The binder covered a largely nonpolar surface of ribosome maturation factor RimM from Eubacteriales, formed by strands and their adjoining loops. Structures and outcomes were all computed rather than measured, with each edit's effect inferred from a predicted interface.

Target sequence: MIDKFRVGVITKTHGIKGEVSVFPTTDDNDRFEYLEKCYIKTGNKYTEVKVSGCKYFKNTVILKFEGLDKIEDVEKYIRSEIYVDRDDALALEDGEYYLADLIGLDVYEENGNKLGKIKDYLETPVQIVYIIEQEEEGKKDIMIPDVPEFIKDINLEENKMTVKLLKGMI

Starting binder sequence: RRVEFEFYGGGFAMLRFAGIPFILPEDASEETADRINDFFDMLIEEHEDDREVVDALRDARAQYLRRRNQ

Here is the predicted structure of the unmutated complex.
Amino acid sequence: MIDKFRVGVITKTHGIKGEVSVFPTTDDNDRFEYLEKCYIKTGNKYTEVKVSGCKYFKNTVILKFEGLDKIEDVEKYIRSEIYVDRDDALALEDGEYYLADLIGLDVYEENGNKLGKIKDYLETPVQIVYIIEQEEEGKKDIMIPDVPEFIKDINLEENKMTVKLLKGMI
Amino acid sequence: RRVEFEFYGGGFAMLRFAGIPFILPEDASEETADRINDFFDMLIEEHEDDREVVDALRDARAQYLRRRNQ
Repeated sequence: MIDKFRVGVITKTHGIKGEVSVFPTTDDNDRFEYLEKCYIKTGNKYTEVKVSGCKYFKNTVILKFEGLDKIEDVEKYIRSEIYVDRDDALALEDGEYYLADLIGLDVYEENGNKLGKIKDYLETPVQIVYIIEQEEEGKKDIMIPDVPEFIKDINLEENKMTVKLLKGMI
Repeated sequence: RRVEFEFYGGGFAMLRFAGIPFILPEDASEETADRINDFFDMLIEEHEDDREVVDALRDARAQYLRRRNQ
């Protein structure tokens, strides 16, 4: 089942080149700049649009959509609600984080042993795999799948990730 | 050895492909099992010119599916 979540309402046009003013219905205004797509709800229909621009003006979010370049292209969406997929909405909730924000986290085993720092990640169809650069030069990178068995805690405030390793992962 | 595959206690297998580990739960939902099967299809297609890799991937998938169906 696919769930969509309301993140804002289009209140008016902005300028003459197809921008719209959006009143956020979430508390996370600074997350709009990472949106690549959203859905405009008209009646019971969702229209998928790609987000090509985001800026902030006073207390509102200004969005630009790919292919909607004139006032008349967006006037019909005034008072329409904007939705995102559940996965995108979860990325905007408290305790959620972007994968890019994990780069540079210090990585520890549960016993406190420091393994290194997150250098990169791989997005695959089945799961995300973190790449940890070990502190000692010449040591191989450690690769750890993003699953609860291995990723035990992520604390961005402390710049810390806690993991559990199996034999053969190093 | 570009393809390594092993069952672990605790109900999962690990596929290591070109050094990258992937966790395959034995109790995966049908949706997750379908994604896993599609992933194997993708890897096999990307490496179709390497018979050793294709044979190893097909064998790993067969082992995973057999255990999952038990």

The binder's third strand, Ile20 to Ile23, lay across a target patch that included Leu122, Val129, Met143, Pro145 and Phe150. Its first two strands reached target Leu166 and Gly168, and its first helix rested on the target loop bearing Pro125 and Val126. This 70-residue design was the initial baseline, meaning the best design so far, from which each mutant was made.

## Mutant 1: Phe22 and Ile23

The edits put glutamate in place of Phe22, which lay against target Thr124 and Val126, and phenylalanine in place of Ile23, which touched target Pro145, Val147 and Phe150. Introduced into the baseline, they produced a loss in predicted binding. No reliable pose emerged, but a carboxylate probably suited the nonpolar contact at position 22 poorly.

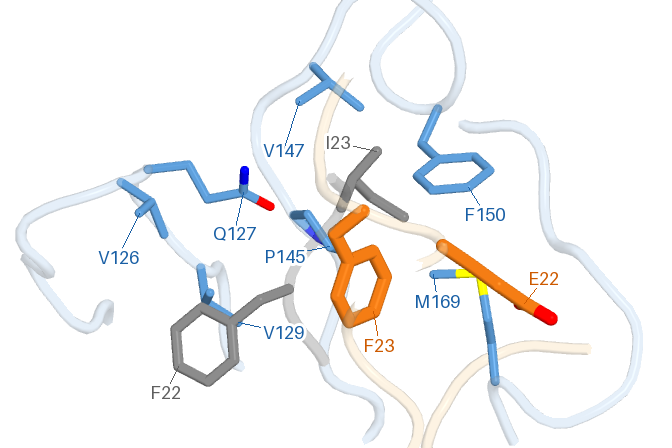
Glu22 and Phe23 are overlaid on the baseline pose near target Val126 and Phe150, with old side chains gray, new ones orange and target residues blue. Dashes in these pictures mark polar contacts in a single prediction; the text counts only contacts that most of the models share.

## Mutant 2: Gly10 and Ile23

Phenylalanine in place of Ile23 came with aspartate in place of Gly10, a loop residue without steady target contact. Probably, the pair left the binder binding less tightly, according to the prediction. Its placement was uncertain, so contacts could not say why.

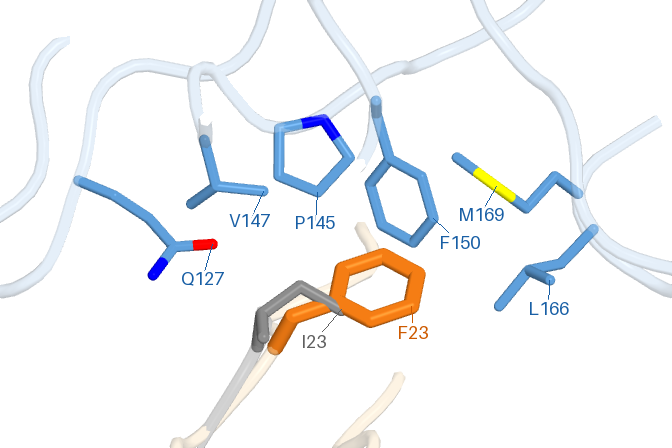
Phe23 is overlaid on the baseline pose near target Pro145, Val147 and Phe150.

## Mutant 3: Arg16 and Phe22

Glutamate went in place of Arg16, which hydrogen-bonded to the target's Gly168 backbone, and histidine in place of Phe22, beside target Val126. With both applied, computed binding went down. The pose was unresolved; losing a hydrogen-bond donor or making the ring more polar could have contributed.

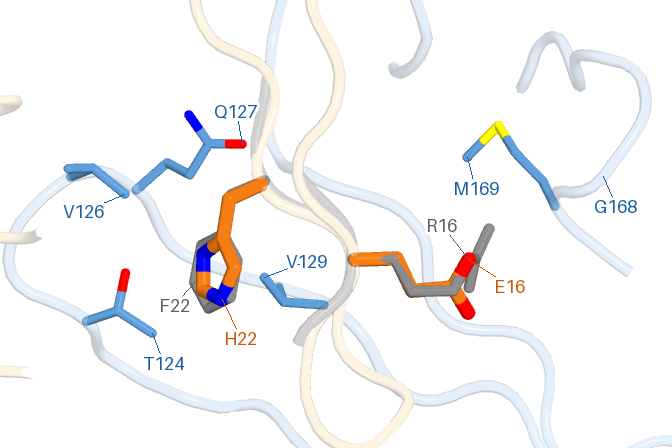
Glu16 and His22 are overlaid on the baseline pose near target Gly168, Thr124 and Val126.

## Mutant 4: Met14 and Arg35

This mutant had arginine in place of Met14, which grazed target Met169, and methionine in place of Arg35, which grazed target Pro125 and Val126. Its predicted binding was weaker than the baseline's. There was no dependable pose, and such faint original contacts explained little.

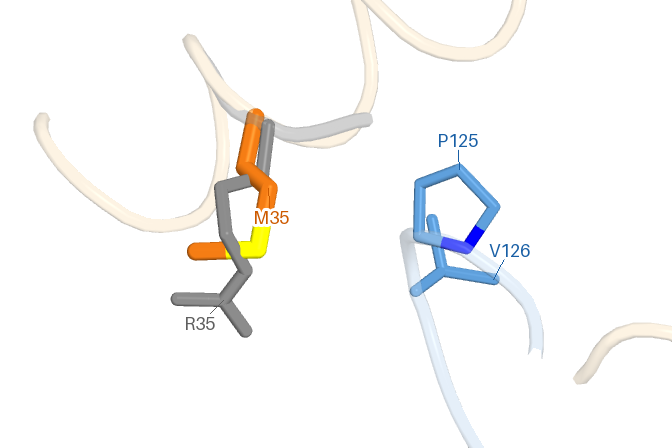
Met35 is overlaid on the baseline pose near target Pro125 and Val126.

## Mutant 5: Ile20 and Pro21

Tyrosine went in place of Ile20 and phenylalanine in place of Pro21, neighbours that together covered target Leu122, Val129, Met143 and Pro145. The edits were expected to weaken binding. No clear pose was found; two large rings may have crowded a patch fitted by compact side chains.

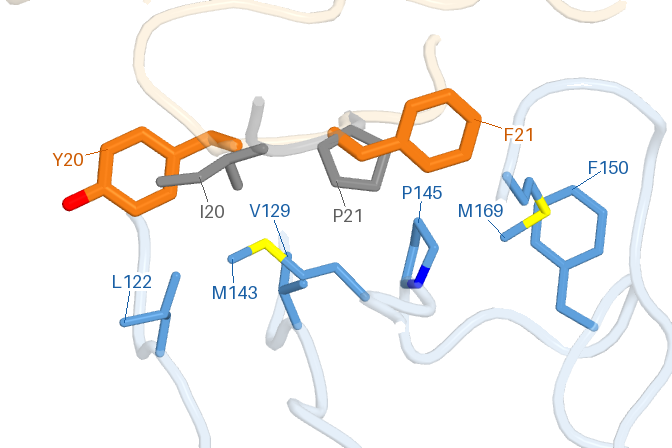
Tyr20 and Phe21 are overlaid on the baseline pose near target Leu122, Met143 and Pro145.

## Mutant 6: Arg16, Gly19 and Phe22

The edits were threonine in place of Arg16, the partner of target Gly168; tryptophan in place of loop residue Gly19, which brushed target Met143; and lysine in place of Phe22, against target Thr124 and Val126. The computed result was a loss in binding relative to the baseline. Placement was again uncertain, though a charge at position 22 was one plausible cause.

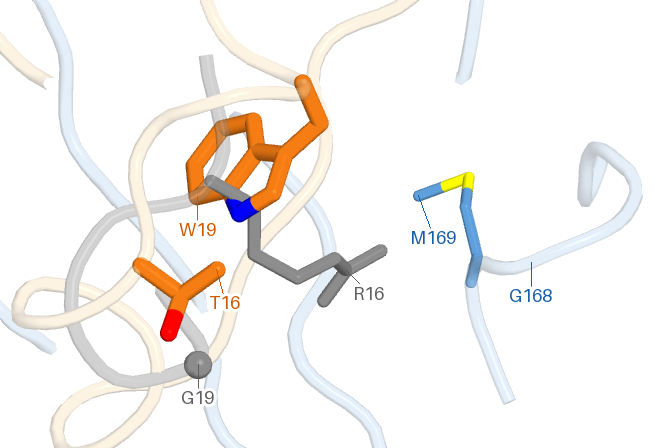
Trp19 and Thr16 are overlaid on the baseline pose near target Gly168 and Met169.

## Mutant 7: Phe5 and Ile23

Valine went in place of Phe5, a first-strand residue without steady target contact, and phenylalanine in place of Ile23, over target Pro145, Val147 and Phe150. Introduced into the baseline, they produced a gain in predicted binding, and both were carried forward.

Phe23 kept those contacts and the backbone hydrogen bond to target Gln127, and also reached target Glu149, while binder Met14 settled against target Pro145. The broader ring plausibly covered this patch better. Yet it had accompanied losses in mutants 1 and 2, so its companion edits mattered, and Val5 may have contributed.

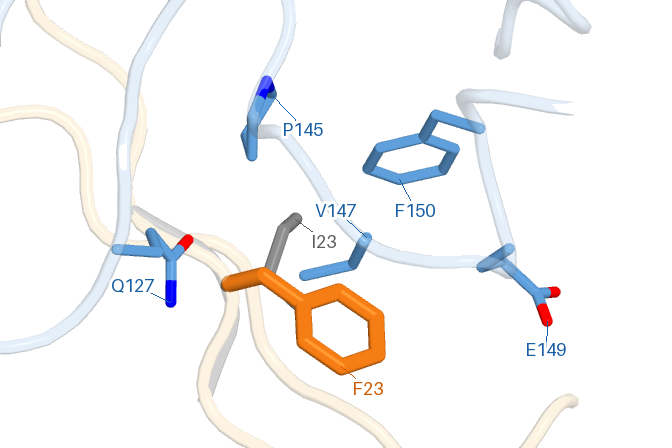
Phe23 is shown near target Pro145, Glu149 and Phe150, with the old binder overlaid on the new pose.

## Mutant 8: Tyr8 and Phe23

Glutamine went in place of Tyr8, which rested on target Leu166, and leucine in place of Phe23, on the patch around target Val147. As modelled, they probably left the binder binding far less tightly. No trustworthy pose remained, perhaps because two aromatic contacts had gone at once.

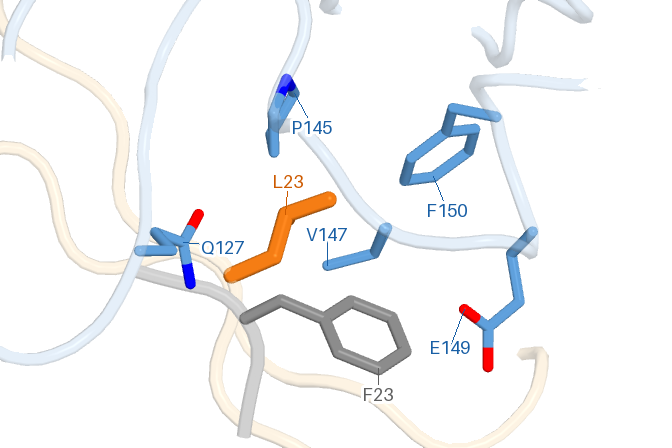
Leucine in place of Phe23 is shown with target Pro145, Val147 and Phe150.

## Mutant 9: Glu45 and Glu48

Lysine went in place of Glu45 in the first helix, and arginine in place of Glu48 in the following loop; neither glutamate steadily touched the target. With both applied, predicted binding stayed about flat, and the baseline stood. Binder Phe12 gained contact with target Glu149, but the new side chains remained off the interface, which likely explained why reversing their charges mattered little.

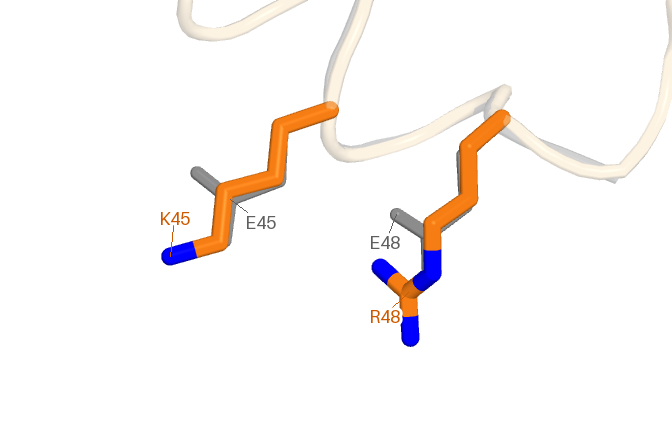
Lys45 and Arg48 are shown with the old binder overlaid and no target residue near enough to draw.

## Mutant 10: Arg16 and Met42

This mutant had tyrosine in place of Arg16, by now only skimming target Gly168 and Met169, and glutamate in place of Met42, which lay on target Pro125. Its predicted binding was stronger than the baseline's, and both edits were kept.

The pose shifted. Tyr16 lay against target Gly168, whereas Glu42 hardly reached Pro125. Binder Phe12 gained target Glu149, and binder Met14 moved from target Pro145 to Leu166. Glycine leaves its backbone accessible to a flat ring, which may have favored tyrosine, but neither edit was tested alone.

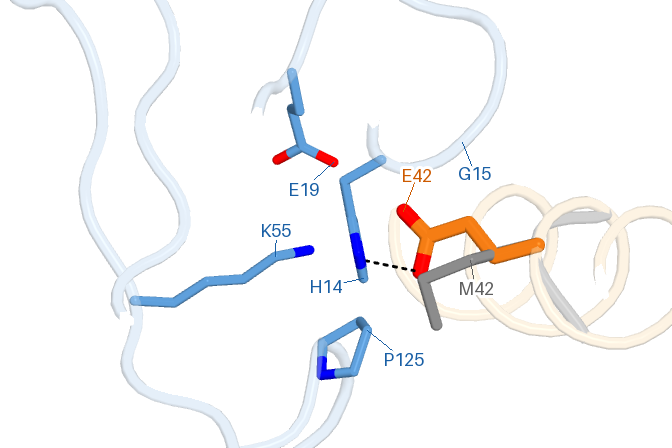
Glu42 is shown with target Pro125, His14 and Lys55, with the old binder overlaid on the new pose.

## Mutant 11: Phe12 and Glu45

Glycine went in place of Phe12, which spanned target Glu149, Phe150 and Leu166, and glutamine in place of Glu45, off the interface. The pair was expected to weaken binding. Neither new residue held a target contact, although binder Tyr8 reached target Glu149 and binder Met14 regained target Pro145. Losing the ring seemed the likelier cause, and glycine may also have loosened the strand.

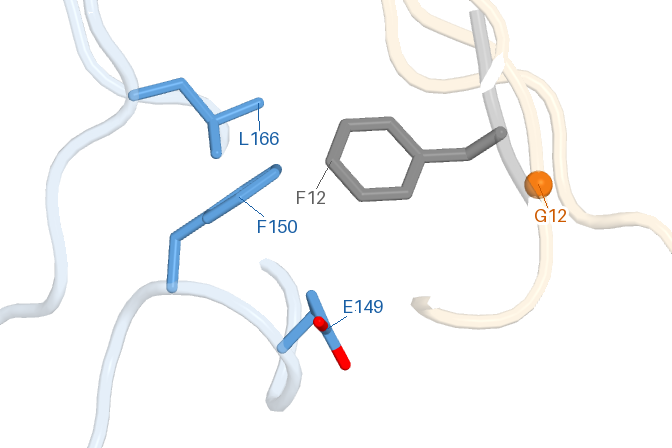
Glycine in place of Phe12 is shown with target Glu149, Phe150 and Leu166.

## Mutant 12: Phe12 and Phe23

Asparagine went in place of Phe12 and arginine in place of Phe23; both rings had touched target Glu149 and Phe150. The computed result was a large loss in binding relative to the baseline.

Asn12 only grazed Glu149. Arg23 kept target Gln127 and Val147 and formed a salt bridge with Glu149, but gave up Pro145 and Phe150. Binder Arg35 also lost a hydrogen bond to the target's Pro125 backbone. An ion pair apparently could not repay the lost nonpolar packing.

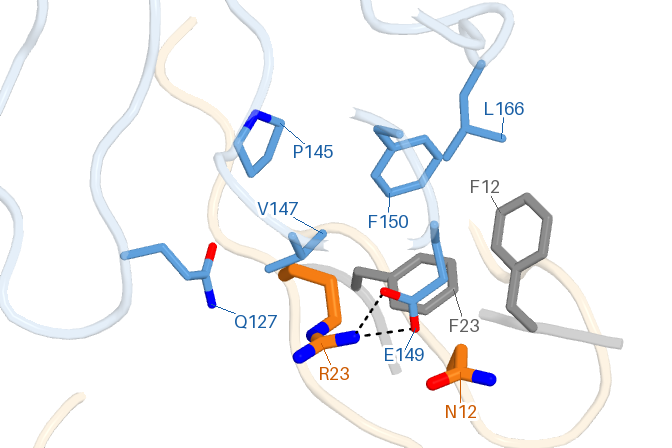
Arg23 and Asn12 are shown with target Val147, Glu149, Phe150 and Leu166.

## Mutant 13: Thr32, His47 and Tyr64

The edits were methionine in place of Thr32, asparagine in place of His47 and tryptophan in place of Tyr64, all helical positions without steady target contact. Introduced into the baseline, they produced a gain in predicted binding, and all were retained. Only Met32 reached the target, lightly, at Val126 and Gln127, while binder Phe12 lost target Phe150. These contacts did not explain the gain.

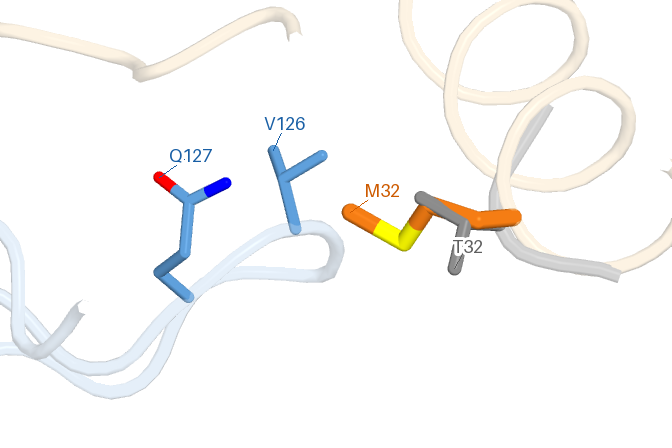
Methionine in place of Thr32 is shown with target Val126 and Gln127.

## Mutant 14: Phe23 and Glu42

Serine went in place of Phe23, on the patch around target Val147, and isoleucine in place of Glu42, which skimmed target Pro125. By prediction, they probably left the binder binding far less tightly. Ser23 held only Val147 and the backbone bond to target Gln127, and Ile42 made no lasting contact. Binder Phe12, Met14 and Ile20 picked up contacts, seemingly too little to replace the ring.

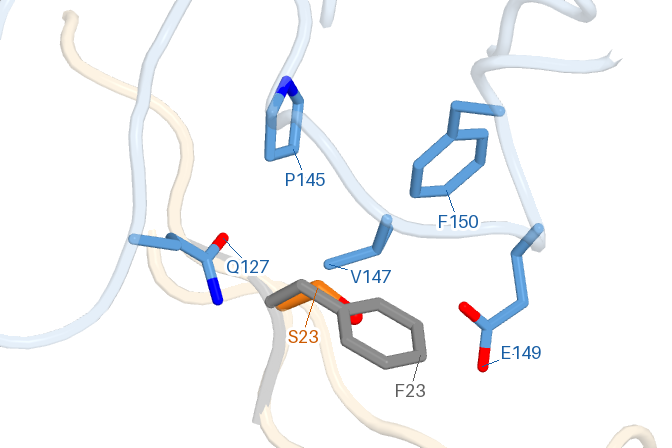
Serine in place of Phe23 is shown with target Gln127, Val147 and Phe150.

## Mutant 15: Tyr8, Tyr16 and Phe39

Alanine went in place of Tyr8, on target Leu166; phenylalanine in place of Tyr16, on target Gly168; and tryptophan in place of Phe39, on target Pro125 and Val126. With these applied, computed binding went down sharply. Phe16 and Trp39 kept the same partners, but Ala8 and binder Met14 both lost Leu166. Uncovering that leucine was the likeliest cause, though it was not isolated.

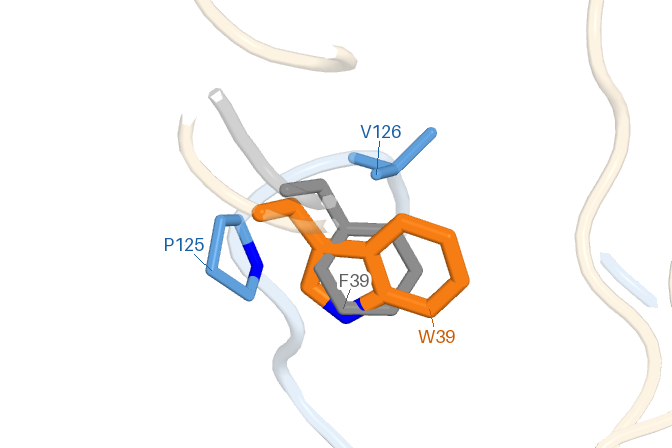
Tryptophan in place of Phe39 is shown with target Pro125 and Val126.

## Mutant 16: Tyr8 and Phe23

This mutant had tryptophan in place of Tyr8, beside target Leu166, and isoleucine in place of Phe23, beside target Phe150. Its predicted binding was far weaker than the baseline's. The pose was undetermined. Isoleucine had been accommodated in the starting design, so the bulk of Trp8 may have added to any cost of reverting.

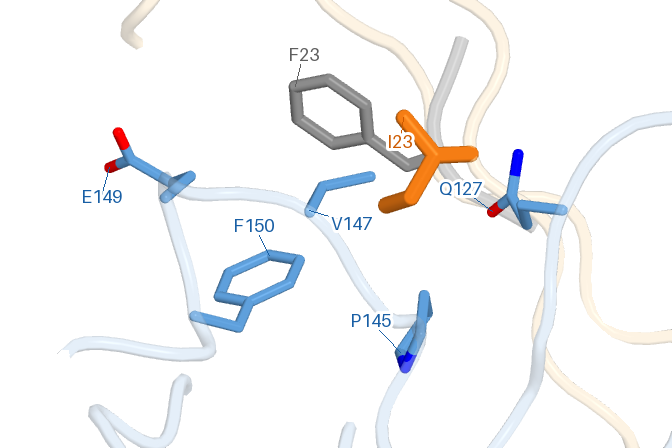
Isoleucine in place of Phe23 is shown with target Pro145, Glu149 and Phe150.

## Mutant 17: Phe22, Phe23 and Glu42

Leucine went in place of Phe22, on target Thr124; proline in place of Phe23, hydrogen-bonded to target Gln127; and glutamine in place of Glu42, at the edge of target Pro125. The edits were expected to weaken binding greatly. No reliable pose emerged. Two rings were gone, and proline, which lacks an amide hydrogen, may have disrupted the strand's backbone bonding.

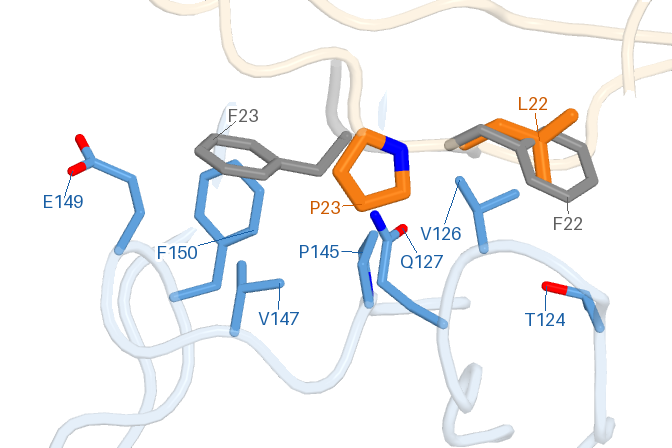
Leu22 and Pro23 are overlaid on the baseline pose near target Thr124, Gln127 and Phe150.

## The resulting design

The best design was mutant 13, carrying Val5, Tyr16, Phe23, Met32, Glu42, Asn47 and Trp64. Its interface was confidently modelled, and its predicted binding was far better than the starting design's.

Final binder sequence: RRVEVEFYGGGFAMLYFAGIPFFLPEDASEEMADRINDFFDELIEENEDDREVVDALRDARAQWLRRRNQ

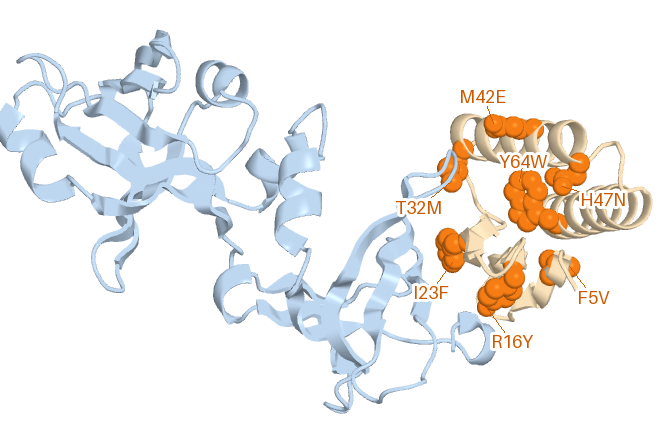
The whole complex is shown with the target pale blue, the binder pale orange and side chains changed from the start as orange spheres.

## What this surface wanted

The predictions favored a nonpolar third strand on the binder: compact Ile20 and Pro21 around target Met143, Phe22 on target Thr124, and Phe23 across target Pro145, Val147, Glu149 and Phe150, with a backbone hydrogen bond to Gln127. Alongside, they favored binder Tyr8, Phe12 and Met14 covering target Leu166, and a ring at binder position 16 against target Gly168. From the binder's helix, Phe39 covered target Pro125 and Val126, while Arg35 hydrogen-bonded to the Val126 backbone.

Because edits always came in groups, these preferences remained inferences. The predictions disfavored binders with polar or charged residues at 22, large rings at 20 and 21 together, or replacements for Tyr8 or Phe12. Every mutant that gave up Phe23 fared far worse, even the one that gained a salt bridge.